Q: The target is a BON domain-containing protein from Planctomycetota: MHTTDIDIELQLRAMFLVMRLPSLEKITVKVEDSLVELGGSVLTYFEKNVCEDCCRRIEGVLSIHNNIHIEKVHGPQ

The starting nanobody, numbered sequentially along its chain, is: EVQLVESGGGLVQAGGSLRLFCAASGFTVSNYNMAWLRQAPGKRREWVALILPAGLTAYADSVKDRFTISRDNAKNTVSLQMNSLKPEDTAIYFCARHPNGRIDLWGQGTQVTVSS

The predicted pose of the binder on its target:
């Protein structure tokens, strides 16, 4: 059975939920033909990498285009 | 035998509300990621809402703040409360089980038609 684009997106959304990082709720995800495009903004480089790492763990993802922008740091908040 | 059966679809005016139900048999819904999907005429099937065993939920941007996925563990059902319905919500709605990276069980679907 072939993993569909919906399967990929649902798995990614589930992974983002269990991370419990509020920034990930605003991440845009587009999956077409097993190509994942990430967009939106996060607060840290770590969060950007977490999103991409989640994609890499999903069976059937052929490529990842990580367009997530890191918001400007405002010092110790 | 595992099965999902959707119900509650129908015709509703724009701005109205409708509640869909998904009855599961042969397994316990609270042990699985459960989702609502929809497919409009001439369009690709898309996900609408997701609920995890822990009760965490996520929604597609197009339905966020209008739709609510919920679970009744005593009745072994998943439901979708749809408020502020728009004509673009017209679709066949499917309940699905998504245990580990792939949907492995679908219901038959229930038609929702929103008139302007």
């Amino acid at each position: 059975m072939h993993t569909t684009d919906i399967d990929i997106e649902l798995q990614l959304r589930a992974m983002f939920l269990v991370m419990r990082l509020p920034s990930l709720e605003k991440i845009t995800v587009k999956v077409e033909d097993s190509l994942v495009e990430l967009g939106g903004s996060v607060l840290t480089y770590f969060e950007k990498n977490v999103c991409e790492d989640c994609c890499r763990r999903i069976e059937g993802v052929l490529s990842i285009h990580n367009n997530i922008h890191i918001e400007k740091v405002h010092g110790p908040q | 035998e595992v099965q999902l059966v959707e119900s509650g679809g129908g015709l509703v005016q724009a701005g109205g509300s409708l509640r869909l139900f998904c009855a599961a048999s042969g397994f316990t819904v609270s042990n699985y990621n459960m989702a609502w999907l929809r497919q409009a005429p001439g369009k690709r099937r898309e996900w609408v809402a997701l609920i995890l065993p822990a009760g965490l939920t996520a929604y597609a941007d197009s339905v966020k703040d209008r739709f609510t996925i919920s679970r009744d563990n005593a009745k072994n059902t998943v439901s979708l409360q749809m408020n502020s319905l728009k004509p673009e919500d017209t679709a066949i709605y499917f309940c699905a089980r998504h245990p580990n990276g792939r949907i492995d069980l679908w219901g038959q679907g229930t038609q929702v038609t929103v008139s302007s």

A: All structures and binding changes here are computed predictions, not laboratory measurements.

Q: How does swapping the binder's Asn33 to Met, Leu50 to Phe and His98 to Leu affect recognition of the target?

A: Predicted recognition improves, and this candidate becomes the incumbent. In CDR1, Met33 rests against target Leu10 and Ala14, where Asn only grazed Ala14. In CDR2, Phe50 keeps target Leu10, Arg13 and Ala14 and adds Leu17. In CDR3, Leu98 retains target Leu10 but gives up Gln11 and a hydrogen bond to Asp7's backbone. Binder Ala35, Leu52 and Ala58 also lose contacts. Better coverage of a greasy helix face probably outweighs these losses, though no swap can be credited alone.

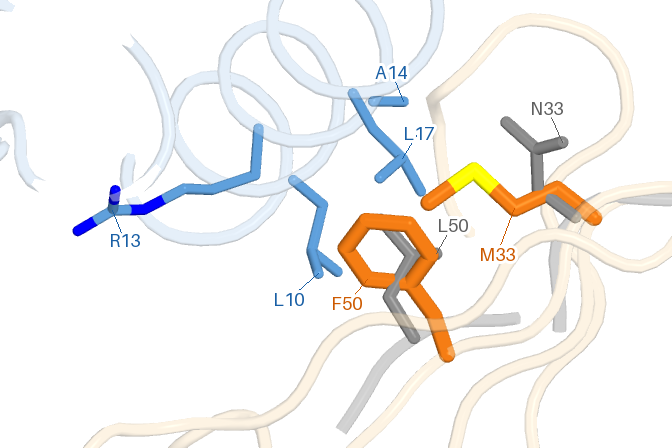
Leu50 to Phe and Asn33 to Met beside target Leu10, Arg13, Ala14 and Leu17, with old side chains gray, new ones orange and target residues blue. These views use one predicted model apiece and draw its polar contacts as dashes; the description keeps to bonds found in a majority of the models.

Q: Can I order Asn100 to Tyr with Arg102 to Ala, both in CDR3, without worrying about losing binding?

A: No, predicted binding drops, so the incumbent stays. Asn100 brushed target Gln11, while Tyr finds no lasting partner. Ala102 still touches target Asp7, but removing a positive charge beside that acid may be the cost.

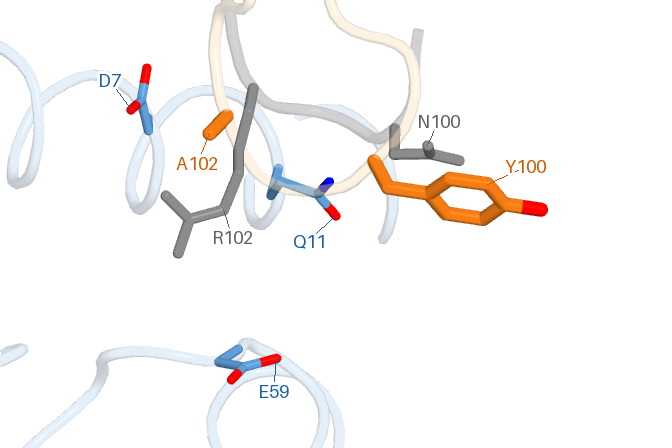
Arg102 to Ala and Asn100 to Tyr, with target Asp7, Gln11 and Glu59.

Q: Is the Leu56 to Glu variant, in CDR2, a stronger binder?

A: No, it is predicted to bind about as well, and the swap is not kept. Glu56 touches target Leu17, as Leu did, and adds a salt bridge to target Arg20. The charge pair may simply offset the loss of a greasy side chain.

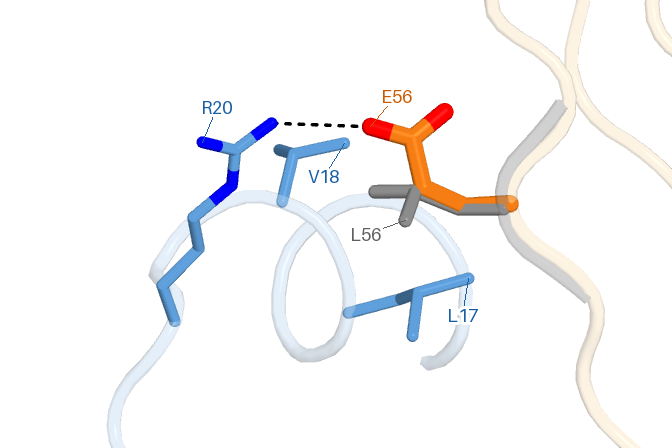
Leu56 to Glu, with target Leu17, Val18 and Arg20.

Q: With Leu56 to Phe and Leu98 to Arg, does the binder hold onto the target as well as before?

A: No, its modelled hold is far weaker, and both swaps are dropped. Phe56 adds target Arg20 to its Leu17 contact. Arg98 keeps target Leu10, forms a salt bridge with Asp7, and hydrogen-bonds to Gln11 and Asp7's backbone. These gains don't explain the result, although burying a charge beside Leu10 could be costly.

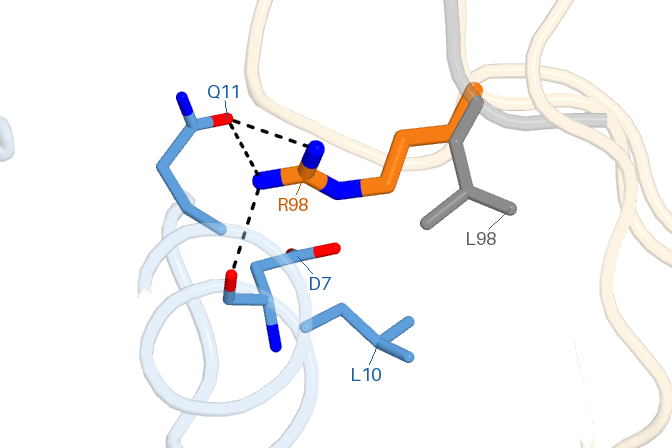
Leu98 to Arg, with target Asp7, Leu10 and Gln11.

Q: Before I put Phe50 to Gln, Thr57 to Phe and Asn100 to Gln on the order sheet, do they hurt binding?

A: Yes, predicted binding suffers badly, so the incumbent stands. Gln50 only skims the target helix that Phe covered. Position 57, in CDR2, still just grazes target Leu17, as position 100 does Gln11. Binder Ala35 and Ile103 gain target Leu10, but Met33 loses it, and framework Trp47 loses its hydrogen bond and packing with target Glu9. Removing the central ring is the likeliest cause.

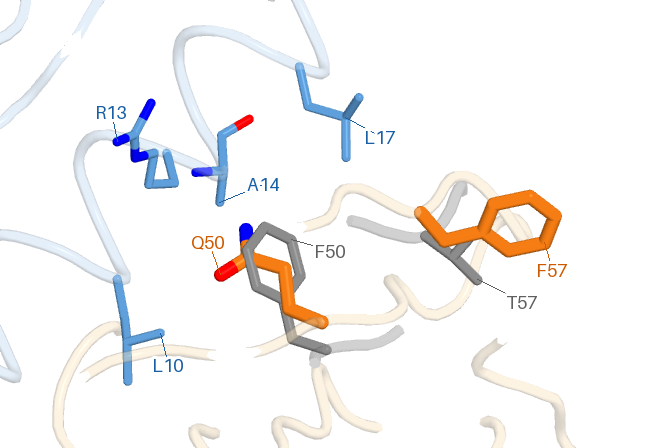
Phe50 to Gln and Thr57 to Phe, with target Leu10, Arg13, Ala14 and Leu17.

Q: Could you help me understand the effect on recognition of Leu56 to Gln, Arg102 to Trp and Ile103 to Leu?

A: Recognition is predicted to suffer, and none is kept. Gln56 still meets target Leu17, and Leu103 in CDR3 preserves the backbone hydrogen bond to target Asp7. Trp102 touches target Glu59 as well as Asp7, but brings no positive charge to these acids. That may matter, though the contacts identify no clear culprit.

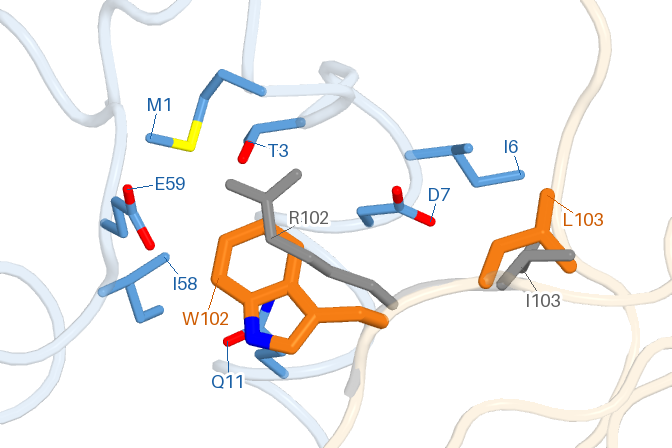
Arg102 to Trp and Ile103 to Leu, with target residues including Ile6, Asp7 and Glu59.

Q: Can I order Phe50 to Pro without risking binding?

A: No, expected binding falls steeply, and Phe50 stays. The variant has no reliable predicted position on the target. Proline cannot span target Leu10, Arg13, Ala14 and Leu17 as the aromatic ring does, and it may also distort the binder's strand.

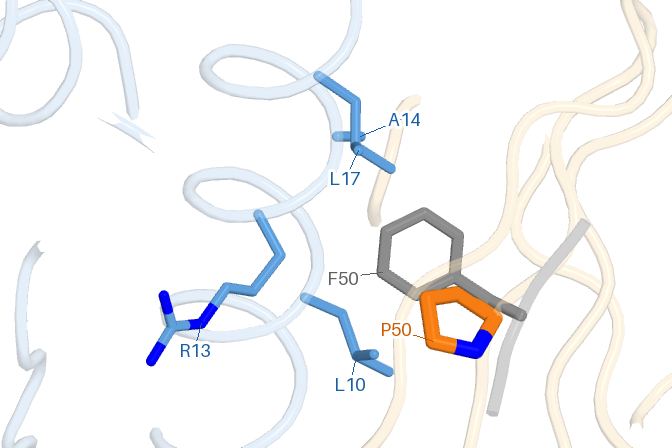
Phe50 to Pro, with target Leu10, Arg13, Ala14 and Leu17.

Q: Do Leu52 to Gln, Gly101 to Glu and Arg102 to Lys make a stronger binder?

A: No, the prediction is a far weaker one, so the incumbent remains. In it, CDR2's Leu52 leans on target Leu17, CDR3's Gly101 skims Asp7 and Gln11, and Arg102 touches Asp7. The variant's placement is too uncertain to assign contacts. A polar group by Leu17 or an acid near Asp7 could each be unfavorable.

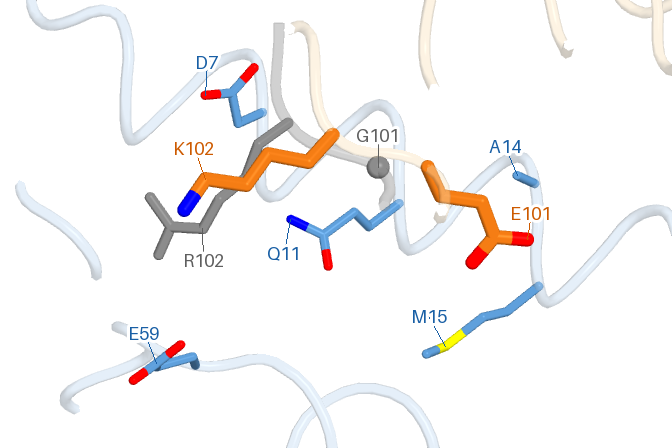
Arg102 to Lys and Gly101 to Glu, with target residues including Asp7, Gln11 and Glu59.

Q: Does the Phe50 to Tyr variant still hold on as well?

A: No, its predicted hold is much poorer, with no dependable docking, and Phe50 is retained. The only difference is a hydroxyl. This suggests that the site among target Leu10, Arg13, Ala14 and Leu17 has no room or no partner for a polar tip.

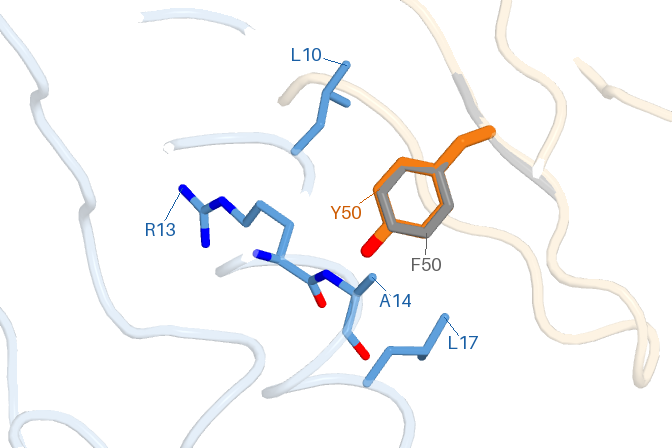
Phe50 to Tyr laid onto the incumbent's pose, with target Leu10, Arg13, Ala14 and Leu17.

Q: Before Met33 to Asn and Thr57 to Ile go on the order sheet, do they hurt binding?

A: Yes, computed binding suffers greatly, and the pair is set aside. No trustworthy arrangement emerges. Met33 covered target Leu10 and Ala14, while Thr57 hardly reached Leu17, so returning to the short, polar Asn is the more plausible cause.

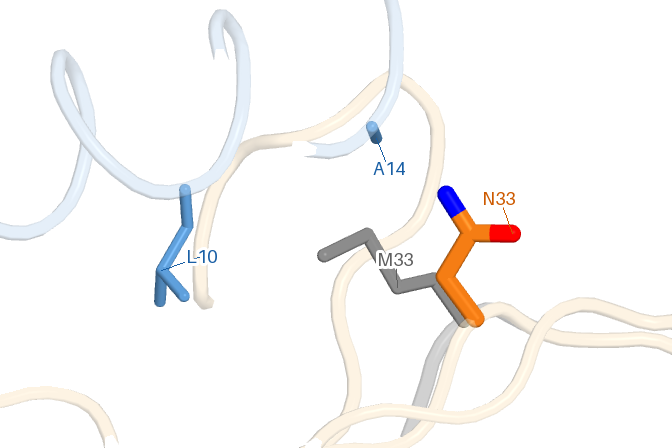
Met33 to Asn, with target Leu10 and Ala14.

Q: What do Ala35 to Ile, in CDR1, and Thr57 to Ile do to recognition?

A: Predicted recognition improves, making this the incumbent. Ala35 had no consistent contact, whereas Ile reaches target Leu10, plausibly filling a hydrophobic gap. Ile57 only grazes target Leu17, like Thr. Binder Ile103 also gains target Leu10, and Arg102 gains Met1. The contacts point toward Ile35, though it is not tested alone.

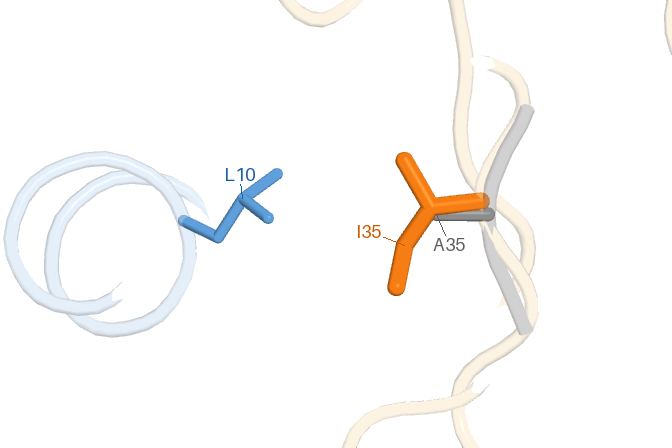
Ala35 to Ile, with target Leu10.

Q: Can I order Met33 to Asp, Phe50 to Leu and Leu98 to Phe without losing binding?

A: No, binding is expected to drop sharply, and the incumbent stays. All the original side chains touch target Leu10, and the variant cannot be placed with confidence. Asp brings charge to a greasy patch, Leu50 offers less surface and Phe98 may crowd it, but their effects cannot be separated.

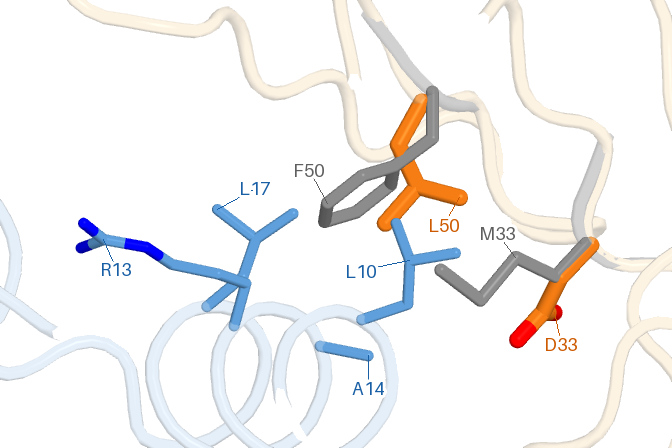
Phe50 to Leu and Met33 to Asp laid onto the incumbent's pose, with target Leu10, Arg13, Ala14 and Leu17.

Q: Is the candidate with Ile57 to Leu, Gly101 to Tyr and Arg102 to Tyr stronger?

A: No, it is predicted to be weaker and is not kept. Position 57 still brushes target Leu17, 101 keeps a backbone hydrogen bond to Gln11, and 102 still meets Met1 and Asp7. The unchanged contacts don't explain the drop, though the charge beside Asp7 is again missing.

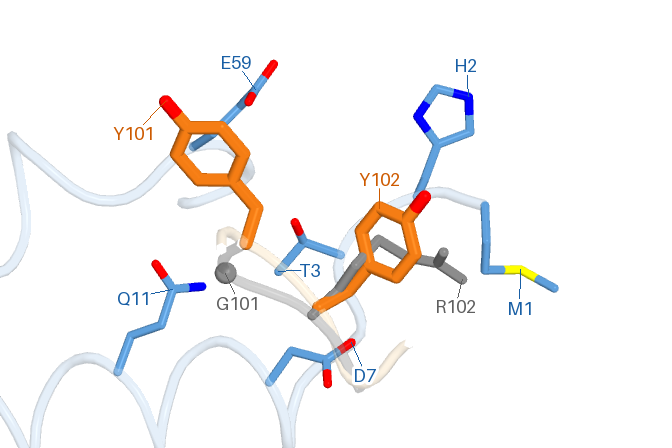
Arg102 to Tyr and Gly101 to Tyr, with target residues including Met1, Asp7 and Gln11.

Q: With Leu56 to Ser and Ala58 to Phe in CDR2, does the binder hold on as well?

A: No, the modelled hold is far weaker, so neither carries forward. Leu56 by now touches target Leu17 and Val18, and Ser keeps only Leu17. Where Ala58 skimmed target Leu17, Phe presses against Arg13, Leu17 and Glu25, while binder Trp47 loses Arg13. The new ring may disturb existing packing.

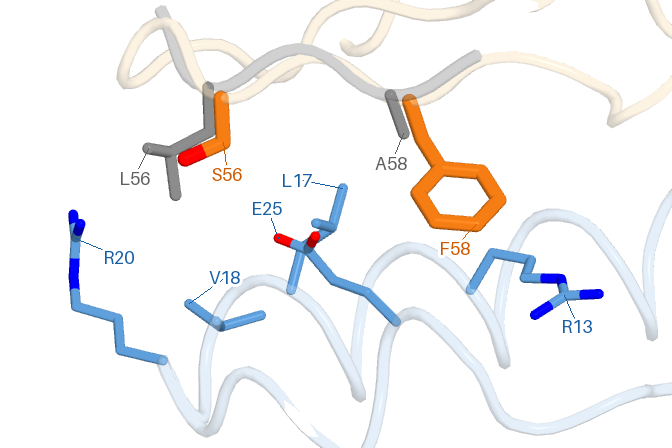
Leu56 to Ser and Ala58 to Phe, with target Arg13, Leu17, Val18, Arg20 and Glu25.

Q: Before I list Pro99 to Leu, in CDR3, for ordering, does it hurt binding?

A: No, it is predicted to help, and this becomes the incumbent. Neither residue makes a lasting target contact, so contacts don't explain the gain. Releasing proline's backbone constraint might let the loop settle better.

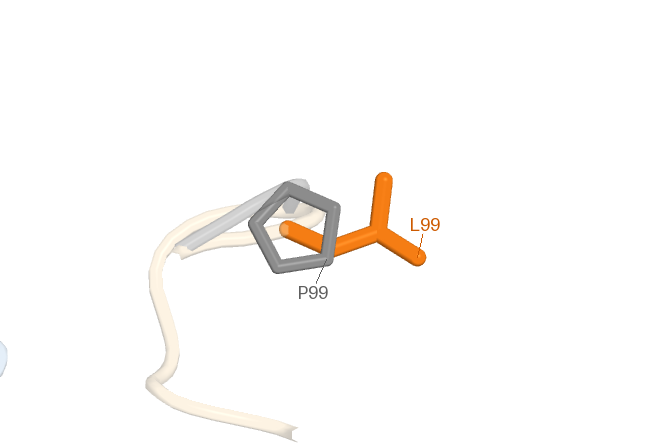
Pro99 to Leu, with no target residue close enough to draw.

Q: How is recognition affected by Phe50 to Asn with Leu56 to Ile?

A: Predicted recognition suffers severely, and the incumbent stands. No convincing complex emerges. Ile is a modest change beside target Leu17 and Val18, whereas Asn removes the ring stretching from Leu10 to Leu17. Given the earlier swaps at position 50, Asn is the main suspect.

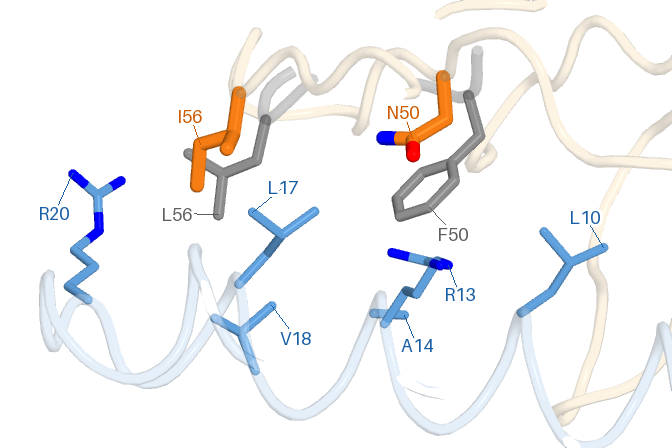
Phe50 to Asn and Leu56 to Ile, with target residues including Leu10, Arg13, Leu17 and Val18.

Q: Can I safely order Leu52 to Asn with Ala58 to Ser?

A: No, expected binding falls a long way, and both are dropped. Leu52 lay against target Leu17, but Asn merely brushes Leu17 and Val18. Ser58 grazes Leu17 as Ala did. Losing hydrophobic cover at position 52 would fit both this result and the Gln52 candidate.

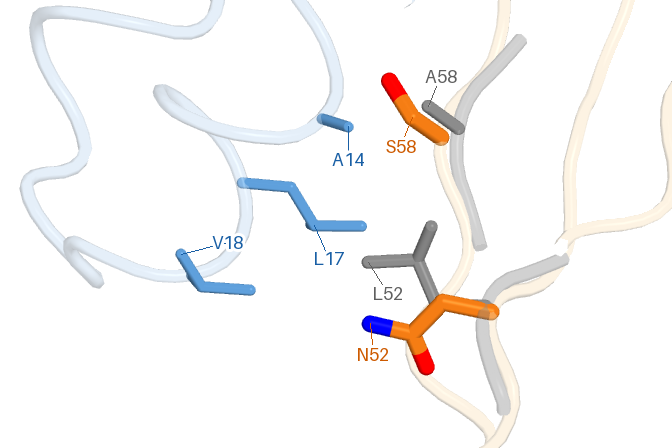
Leu52 to Asn and Ala58 to Ser, with target Ala14, Leu17 and Val18.

Q: Do Leu56 to Lys, Ile57 to Gly and Ile103 to Tyr give a stronger binder?

A: No, it is predicted to be far weaker, so the incumbent stays. The binder shifts position. Lys56 trades target Leu17 and Val18 for a salt bridge with Glu25, while Gly57 still skims Leu17. Tyr103 meets target Ile6, losing Leu10 and the backbone hydrogen bond to Asp7. Binder Leu98 moves from target Leu10 to Ile6, and Trp47 loses its Glu9 hydrogen bond and touches Asp7. Binder Asp61 also nears target Glu9, a likely repulsion. The new contacts apparently cannot replace the old.

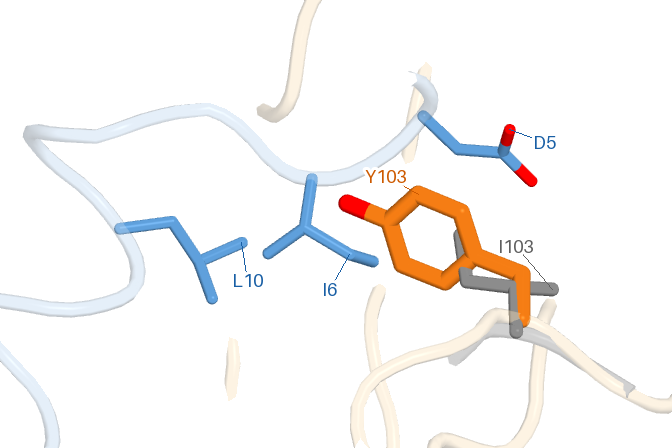
Ile103 to Tyr with the old binder laid onto the new pose, beside target Asp5, Ile6 and Leu10.

Q: Which design comes out best overall?

A: The one carrying Met33, Ile35, Phe50, Ile57, Leu98 and Leu99. It has a confident modelled interface and is predicted to bind far better than the start: EVQLVESGGGLVQAGGSLRLFCAASGFTVSNYMMIWLRQAPGKRREWVAFILPAGLIAYADSVKDRFTISRDNAKNTVSLQMNSLKPEDTAIYFCARLLNGRIDLWGQGTQVTVSS

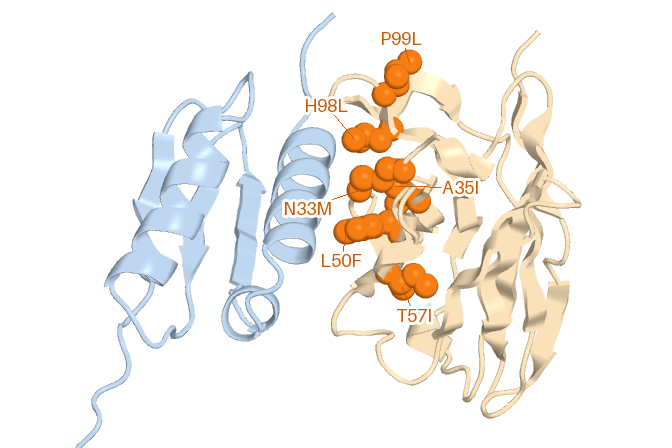
The whole final complex, with the target pale blue, the binder pale orange and side chains that differ from the start as orange spheres.

Q: What does this target want from a binder?

A: The predictions favor hydrophobic cover along one helix face. Binder Met33, Ile35, Trp47, Phe50, Leu98 and Ile103 surround target Leu10. Phe50 extends across Arg13, Ala14 and Leu17, and even Tyr is a poor substitute. Binder Leu52 and Leu56 cover target Leu17, although 56 tolerates Glu, and framework Leu37 meets target Ile6.

Around this core, they favor keeping hydrogen bonds from binder Trp47 to target Glu9, and from the backbones of Gly101 and Ile103 to target Gln11 and Asp7. Arg102 looks worth retaining beside target Asp7, and Leu is preferred over Pro at 99.

They disfavor polar or charged side chains at binder positions 33, 50 and 52, Arg at 98, and bulky rings at 58 or 103, though most of that evidence comes from combined swaps. No candidate that adds a salt bridge improves predicted binding.